The binder covers a largely helical surface of an HTH TetR-type domain-containing protein, where nonpolar patches lie among glutamines and acidic side chains. The structures are models, and every effect on binding described here is calculated rather than measured.

Target sequence: MPYPSKLDSETLVSAAFDMIEQGGVEAFSMHKLAAEFGVKTASLYRYFNKEALIQAVNTQTYTHIVQTMYDAVAVDADPAQRLLVAAKAMYAYAHQHPVTYMLAFRNSDDNLRPDEDATEQSVLPLQAIMAEISGEADSLAALRGLQALAHGFISLTLAGQYRRGGDLEAHFEQAIMAYLRGWQ

Starting design, a 68-residue minibinder: DFRDRKRIQREFYRALKKLEREVLGSESLSSAERFELARMIQKAILAVANGASESEIEKAIEEIKKAL

Predicted starting complex, target first:
């Protein structure tokens, strides 16, 4: 990954994301980040403290996943196909960025969780699609089930817990479609 | 300072969430138009999360409003 040529909030979050993806959050340090920009560590604290920067990384991860899902959805497909494509986009994103994906979903500490202001409405368009299958009254429950299935499958895949072989991406697709048929 | 930055970010998120509610609740937009605008809003939210400049975010909001 190329290092940024200028210091600002955007380049700091991007560099922190890359450092955490490469080395994990436990090895991440503000000193190492400052060294990457050729600045004193104190210069970074004008933008973020460590916890705020990790939260920003987690917020970026969550919002990037959502954007990737929306970019993948064809507006003229049937609702089950639209949700399947969104789930597959999430699956693909998680495999490209496994460390930051798991970090964004791992933390229960409010200071490190994705920023609620950025994320609380992010799934509403997906819930609207789900409502075309489940009806509006059941759409929250139906979407939560879909999220749990997708995240659970992805998490187990990334943890290497599916050791008996097989085409895991195809099994993921089969699981998602079986779930959605259950709501039809 | 980062506290002022966080406050500014919160205001942008609030504005974008308001736009999203307007888009999703619109009876005059087609389903395709609602989804495309929601995608533009999510792209702007990502820009806020990534620390994009105020100018960049303001331009994104204006573009969404013009399309609404």
């Amino acid at each position: 990954m190329p290092y940024p040529s200028k210091l600002d909030s955007e380049t700091l979050v991007s560099a922190a994301f890359d450092m955490i993806e490469q080395g994990g959050v436990e090895a991440f340090s503000m000193h190492k980040l400052a060294a990457e920009f050729g600045v004193k560590t104190a210069s970074l604290y004008r933008y973020f403290n460590k916890e705020a920067l990790i939260q920003a990384v987690n917020t970026q991860t969550y919002t990037h996943i959502v954007q990737t899902m929306y970019d993948a959805v064809a507006v003229d497909a049937d609702p089950a196909q639209r949700l399947l494509v969104a789930a597959k986009a999430m699956y693909a994103y998680a495999h490209q960025h496994p460390v930051t994906y798991m970090l964004a979903f791992r933390n229960s500490d409010d200071n490190l969780r994705p920023d609620e202001d950025a994320t609380e409405q992010s799934v509403l368009p997906l819930q609207a699609i789900m409502a075309e299958i489940s009806g509006e009254a059941d759409s929250l429950a139906a979407l939560r089930g879909l999220q749990a299935l997708a995240h659970g499958f992805i998490s187990l895949t990334l943890a290497g817990q599916y050791r008996r072989g097989g085409d895991l991406e195809a099994h993921f697709e089969q699981a998602i479609m079986a779930y959605l048929r259950g709501w039809q | 300072d980062f506290r002022d930055r966080k406050r500014i970010q919160r205001e942008f998120y609030r504005a974008l969430k308001k736009l999203e509610r307007e888009v999703l609740g619109s009876e005059s937009l087609s389903s395709a138009e609602r989804f495309e605008l929601a995608r533009m809003i999510q792209k702007a939210i990502l820009a806020v999360a990534n620390g994009a400049s105020e100018s960049e975010i303001e331009k994104a909001i204006e573009e969404i409003k013009k399309a609404l």

Trial 1 changes the binder's F to Y at position 2 and L to Y at position 24, and predicted affinity is about the same. Both sit in helix 1. Y2 loses the backbone hydrogen bond to target R46, while Y24 keeps target P125 but gives up L124. Neither mutation is kept.

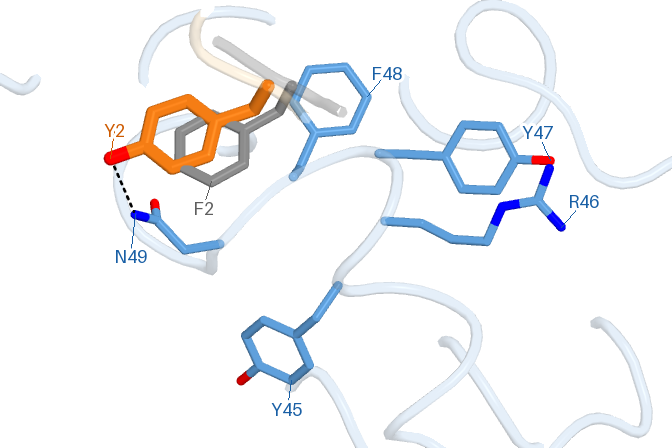
F to Y at position 2, with the old side chain gray, the new one orange and target residues, including R46 and Y47, blue. In every panel, a dashed line is a polar contact in that particular model; the text counts only contacts that most of the models share.

Trial 2, E to Y at position 20 and E to K at position 56, ranks level with the start, which remains the running best. Y20 rests on target Q121 and P125, and K56 removes a like-charge pairing with target E10. Losses elsewhere, including binder R21's hydrogen bond to target Q121, may offset these gains.

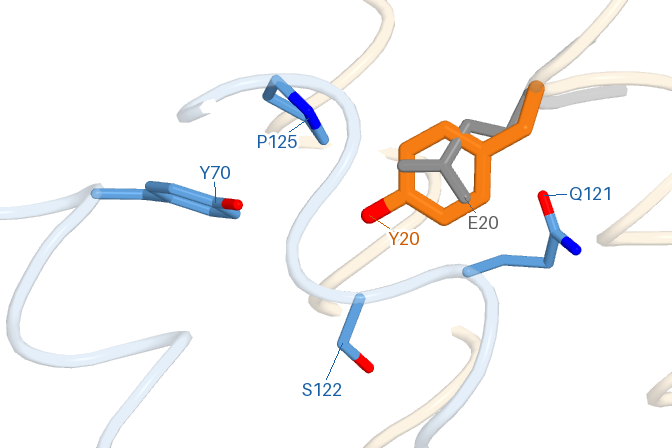
E to Y at position 20, with target Q121 and P125.

In trial 3, R to I at position 10 and A to K at position 32, predicted affinity falls sharply. Previously, R10 grazed target D117 and A32 lay against target V75. The variant cannot be placed reliably, so contacts do not reveal which mutation is responsible. Both are dropped.

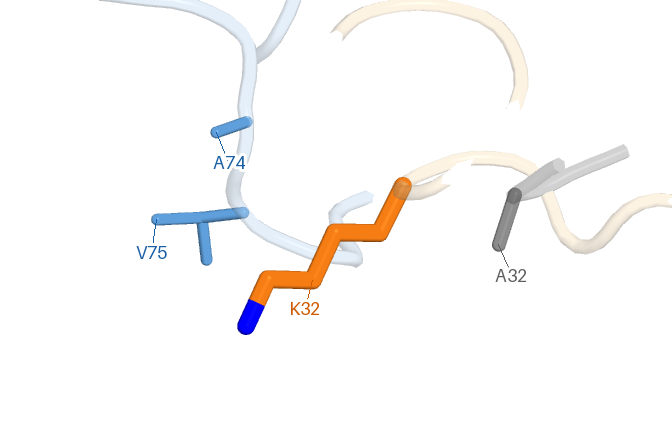
A to K at position 32, with target A74 and V75.

Trial 4 introduces Q to H at position 42 and L to H at position 46, and computed binding goes up greatly. In helix 2, H42 retains target V66 and Y70 and trades Q67 for S122. H46 keeps the leucine's partners, reaches target Q60, and hydrogen-bonds to target T63 and the H64 backbone. Rings that both pack and hydrogen-bond plausibly suit this partly polar patch. The double mutant becomes the running best.

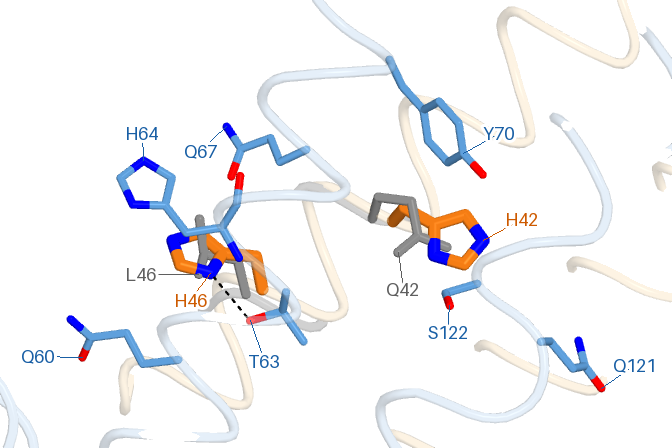
Q to H at position 42 and L to H at position 46, with target T63, H64, Y70 and S122.

Trial 5, F to Y at position 2 and R to K at position 39, ranks lower and is discarded. Y2 loses the backbone bond to target R46. K39 stays against target Y70 but lacks arginine's salt bridge to D71, perhaps because lysine is shorter. Either loss could matter.

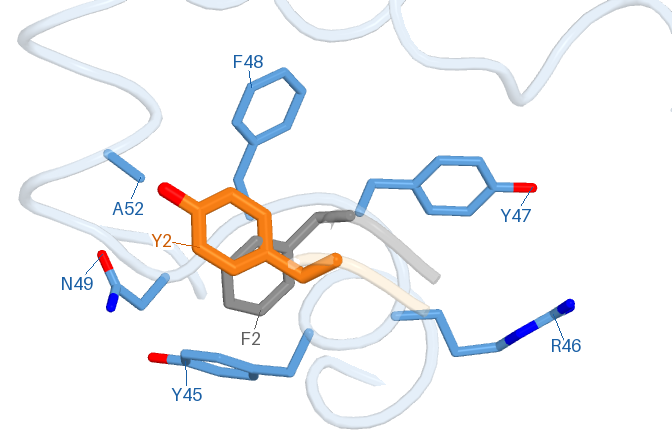
F to Y at position 2, with target R46, F48 and A52.

With E to L at position 20 and N to S at position 50, trial 6 comes out ahead in the prediction. E20 hydrogen-bonded to target Q121, whereas L20 spreads across Q121, L124 and P125, a largely nonpolar patch that probably suits leucine. S50 settles against target Q60, which the asparagine only brushed. Both mutations are carried forward.

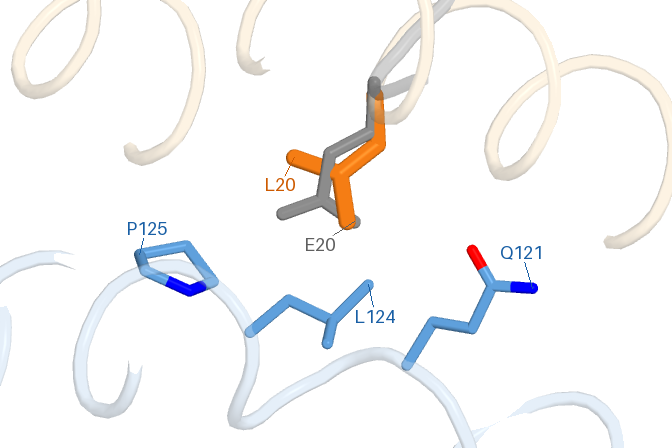
E to L at position 20, with target Q121, L124 and P125.

Trial 7 makes L to R at position 20 and A to D at position 49; predicted affinity is far lower, and neither is kept. No dependable binding arrangement emerges. L20 covered target L124 and P125, and A49 sat against target T59 and T63, so burying a charge at either site may be costly.

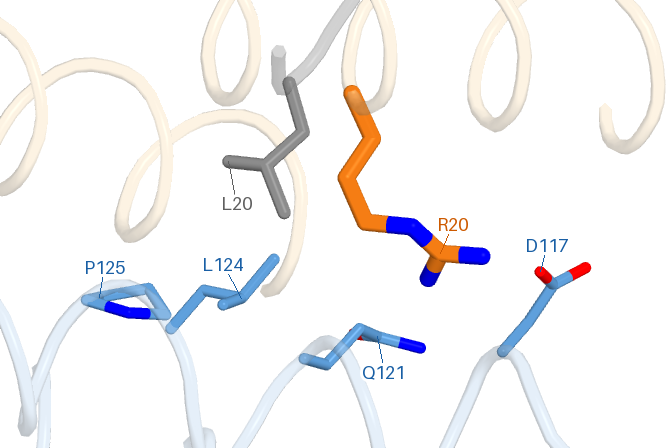
L to R at position 20, with target Q121, L124 and P125.

Trial 8, Y to K at position 13 and K to R at position 17, ranks far lower and is rejected. Y13 lay against target D117 and A118, and K17 formed a salt bridge with target E120. The new contacts are uncertain, but losing the aromatic ring is a plausible cause.

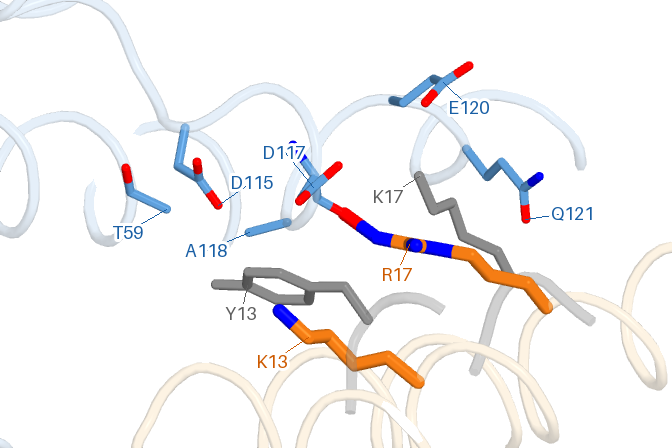
Y to K at position 13 and K to R at position 17, with target D117, A118 and E120.

In trial 9, S to Y at position 50 and A to H at position 52, computed binding goes down steeply. Both larger side chains meet target E10, while binder L20, H46 and A49 lose touch with target P125, Q60 and T63, respectively. Bulk near the end of helix 2 may shift the binder. The running best stands.

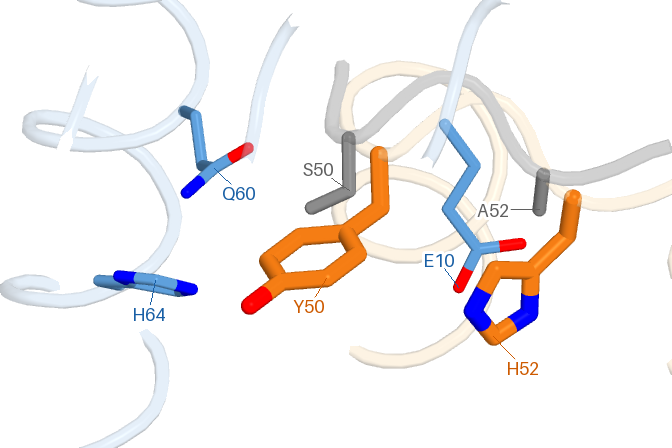
S to Y at position 50 and A to H at position 52, with target E10 and Q60.

Trial 10, G to F at position 51 and A to G at position 52, leaves predicted affinity essentially unchanged. In this loop, F51 exchanges glycine's backbone hydrogen bond to target E10 for packing that includes target V13 and F48, while G52 makes no lasting contact. Binder K6 also loses its bond to target Q55, so gains and losses may cancel. Neither mutation is retained.

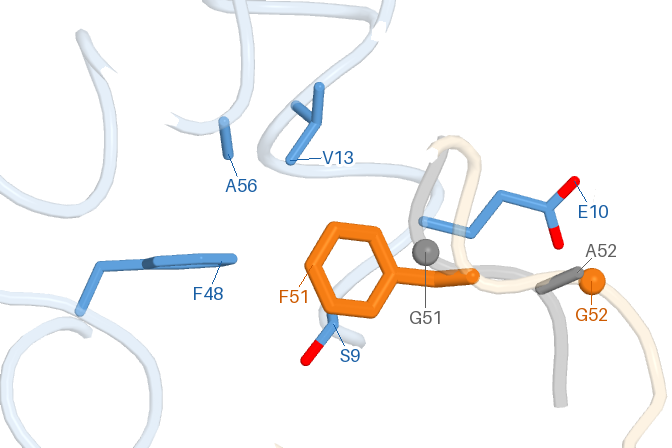
G to F at position 51 and A to G at position 52, with target E10, V13 and F48.

Trial 11 pairs F to Y at position 2 with K to R at position 17; it ranks about level and is not adopted. Y2 preserves the backbone bond to target R46, and R17 forms salt bridges with target D117 as well as E120. Arginine's apparent neutrality here points to position 13 as the problem in trial 8.

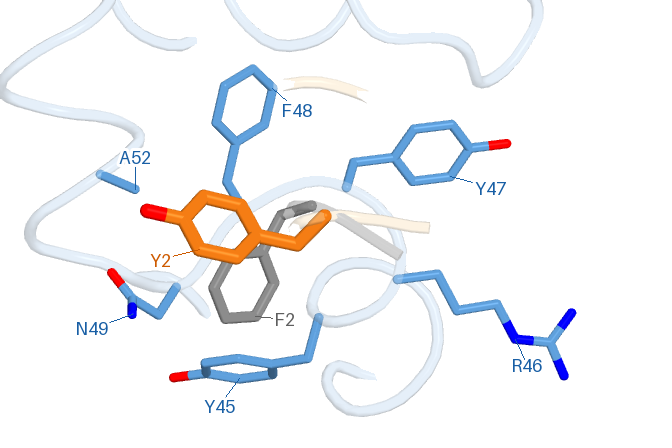
F to Y at position 2, with target R46, Y47 and A52.

Trial 12, K to W at position 43 and H to L at position 46, comes out behind in the prediction and is set aside. W43 adds packing against target Q67, but L46 loses target Q60 and cannot make histidine's hydrogen bond to T63. That bond may be valuable, although the tryptophan could also be at fault.

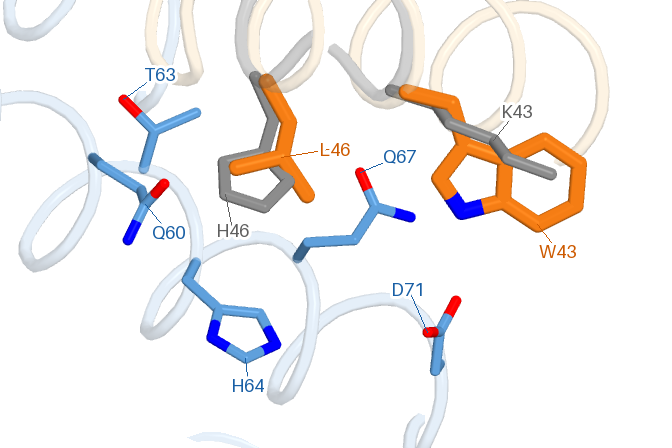
K to W at position 43 and H to L at position 46, with target Q60, T63 and Q67.

After Y to R at position 13 and H to Q at position 42 in trial 13, predicted affinity is much lower. One ring is removed from target D117 and A118, and another from the patch around target V66, Y70 and S122. The modelled complex is too uncertain to separate their effects, and both mutations are discarded.

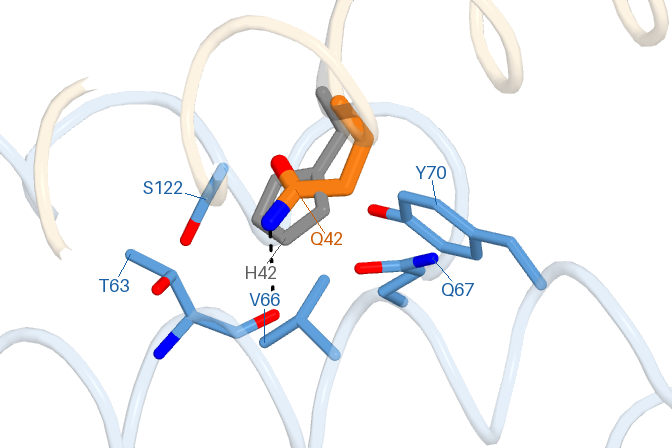
H to Q at position 42, with target V66, Y70 and S122.

Trial 14 tries F to Y at position 2 and R to E at position 39, and computed binding goes down. Y2 keeps its backbone bond and adds a hydrogen bond to target N49. E39 replaces the salt bridge to target D71 with a like-charge pairing, the likelier cause, since trial 5 also loses that bridge. The running best is unchanged.

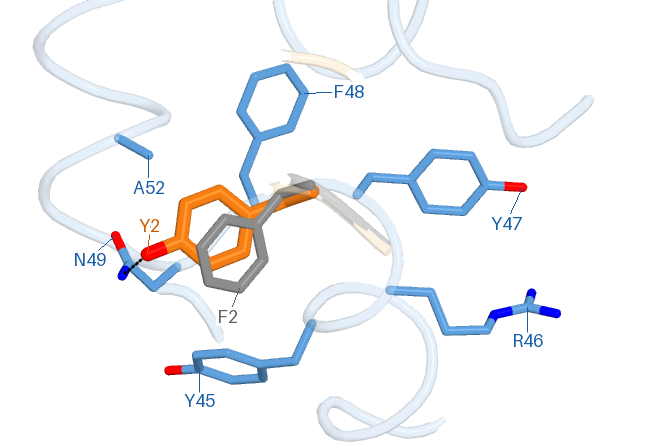
F to Y at position 2, with target R46, F48 and N49.

In trial 15, Y to F at position 13 and R to K at position 21, predicted affinity falls, so neither is kept. F13 holds target D117 and A118 and adds D115, while K21, like the arginine, only skims target Q121. These contacts offer no clear explanation, though binder L20 also slips off target L124 and P125.

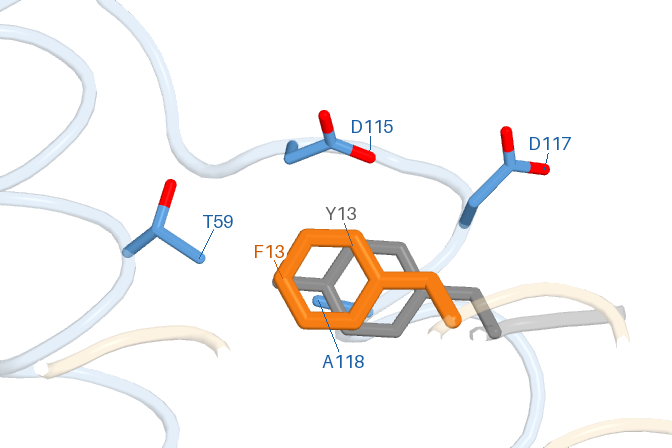
Y to F at position 13, with target D115, D117 and A118.

Trial 16 brings S to A at position 31 and I to L at position 45, and predicted affinity rises. Position 31 has little contact before or after. I45 rested on target A118, whereas L45 also reaches T63, Q121 and S122, suggesting that leucine's branching fits this space better. Both mutations join the running best.

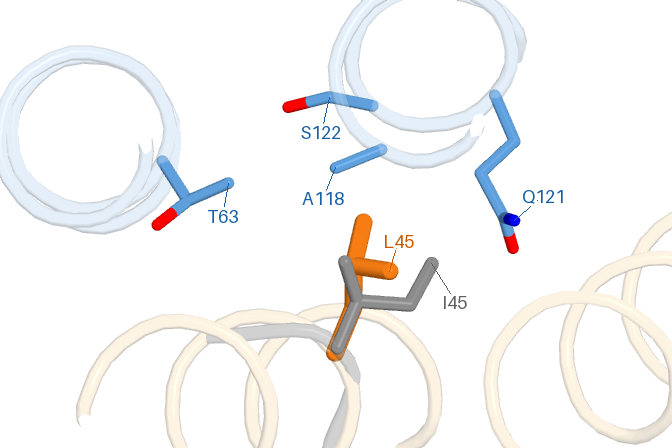
I to L at position 45, with target T63, A118, Q121 and S122.

Trial 17 applies Y to K at position 13 and K to R at position 17 to this new background, and ranks far lower. Beforehand, Y13 lay on target D117 and A118, and K17 paired with target E120. As in trial 8, the variant's placement is unresolved, consistent with a need for the ring. Both mutations are dropped.

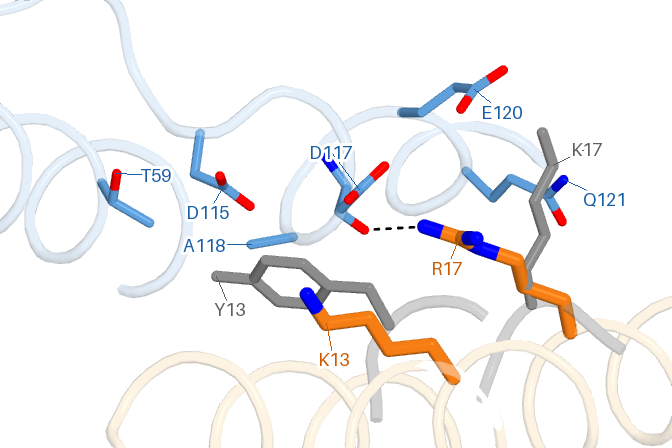
Y to K at position 13 and K to R at position 17, with target D117, E120 and Q121.

The overall best is the design from trial 16, which ranks far higher than the start and has a confidently predicted interface: DFRDRKRIQREFYRALKKLLREVLGSESLSAAERFELARMIHKALHAVASGASESEIEKAIEEIKKAL

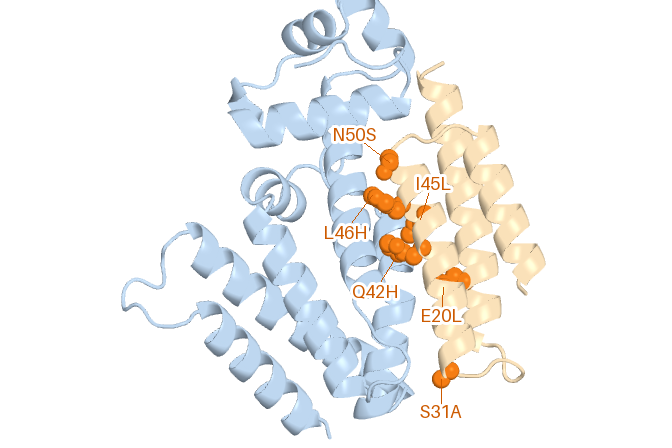
The final complex, with the target pale blue, the binder pale orange and side chains that differ from the start as orange spheres.

The predictions favor a binder whose helix 2 combines packing with hydrogen bonds: H42 against target Y70, Q67 and S122, and H46 against target T63 and H64. They also favor leucines at position 45, between target T63 and A118, and position 20, over target L124 and P125. Tyrosine is preferred at position 13, arginine at 39 opposite target D71, and either lysine or arginine appears acceptable at 17 near target E120. Because mutations come in pairs, these individual assignments are inferences. The changes to avoid are those found in lower-ranking designs: a positive charge at 13 or 20, aspartate at 49, loss of the salt bridge from 39, and bulky rings together at 50 and 52.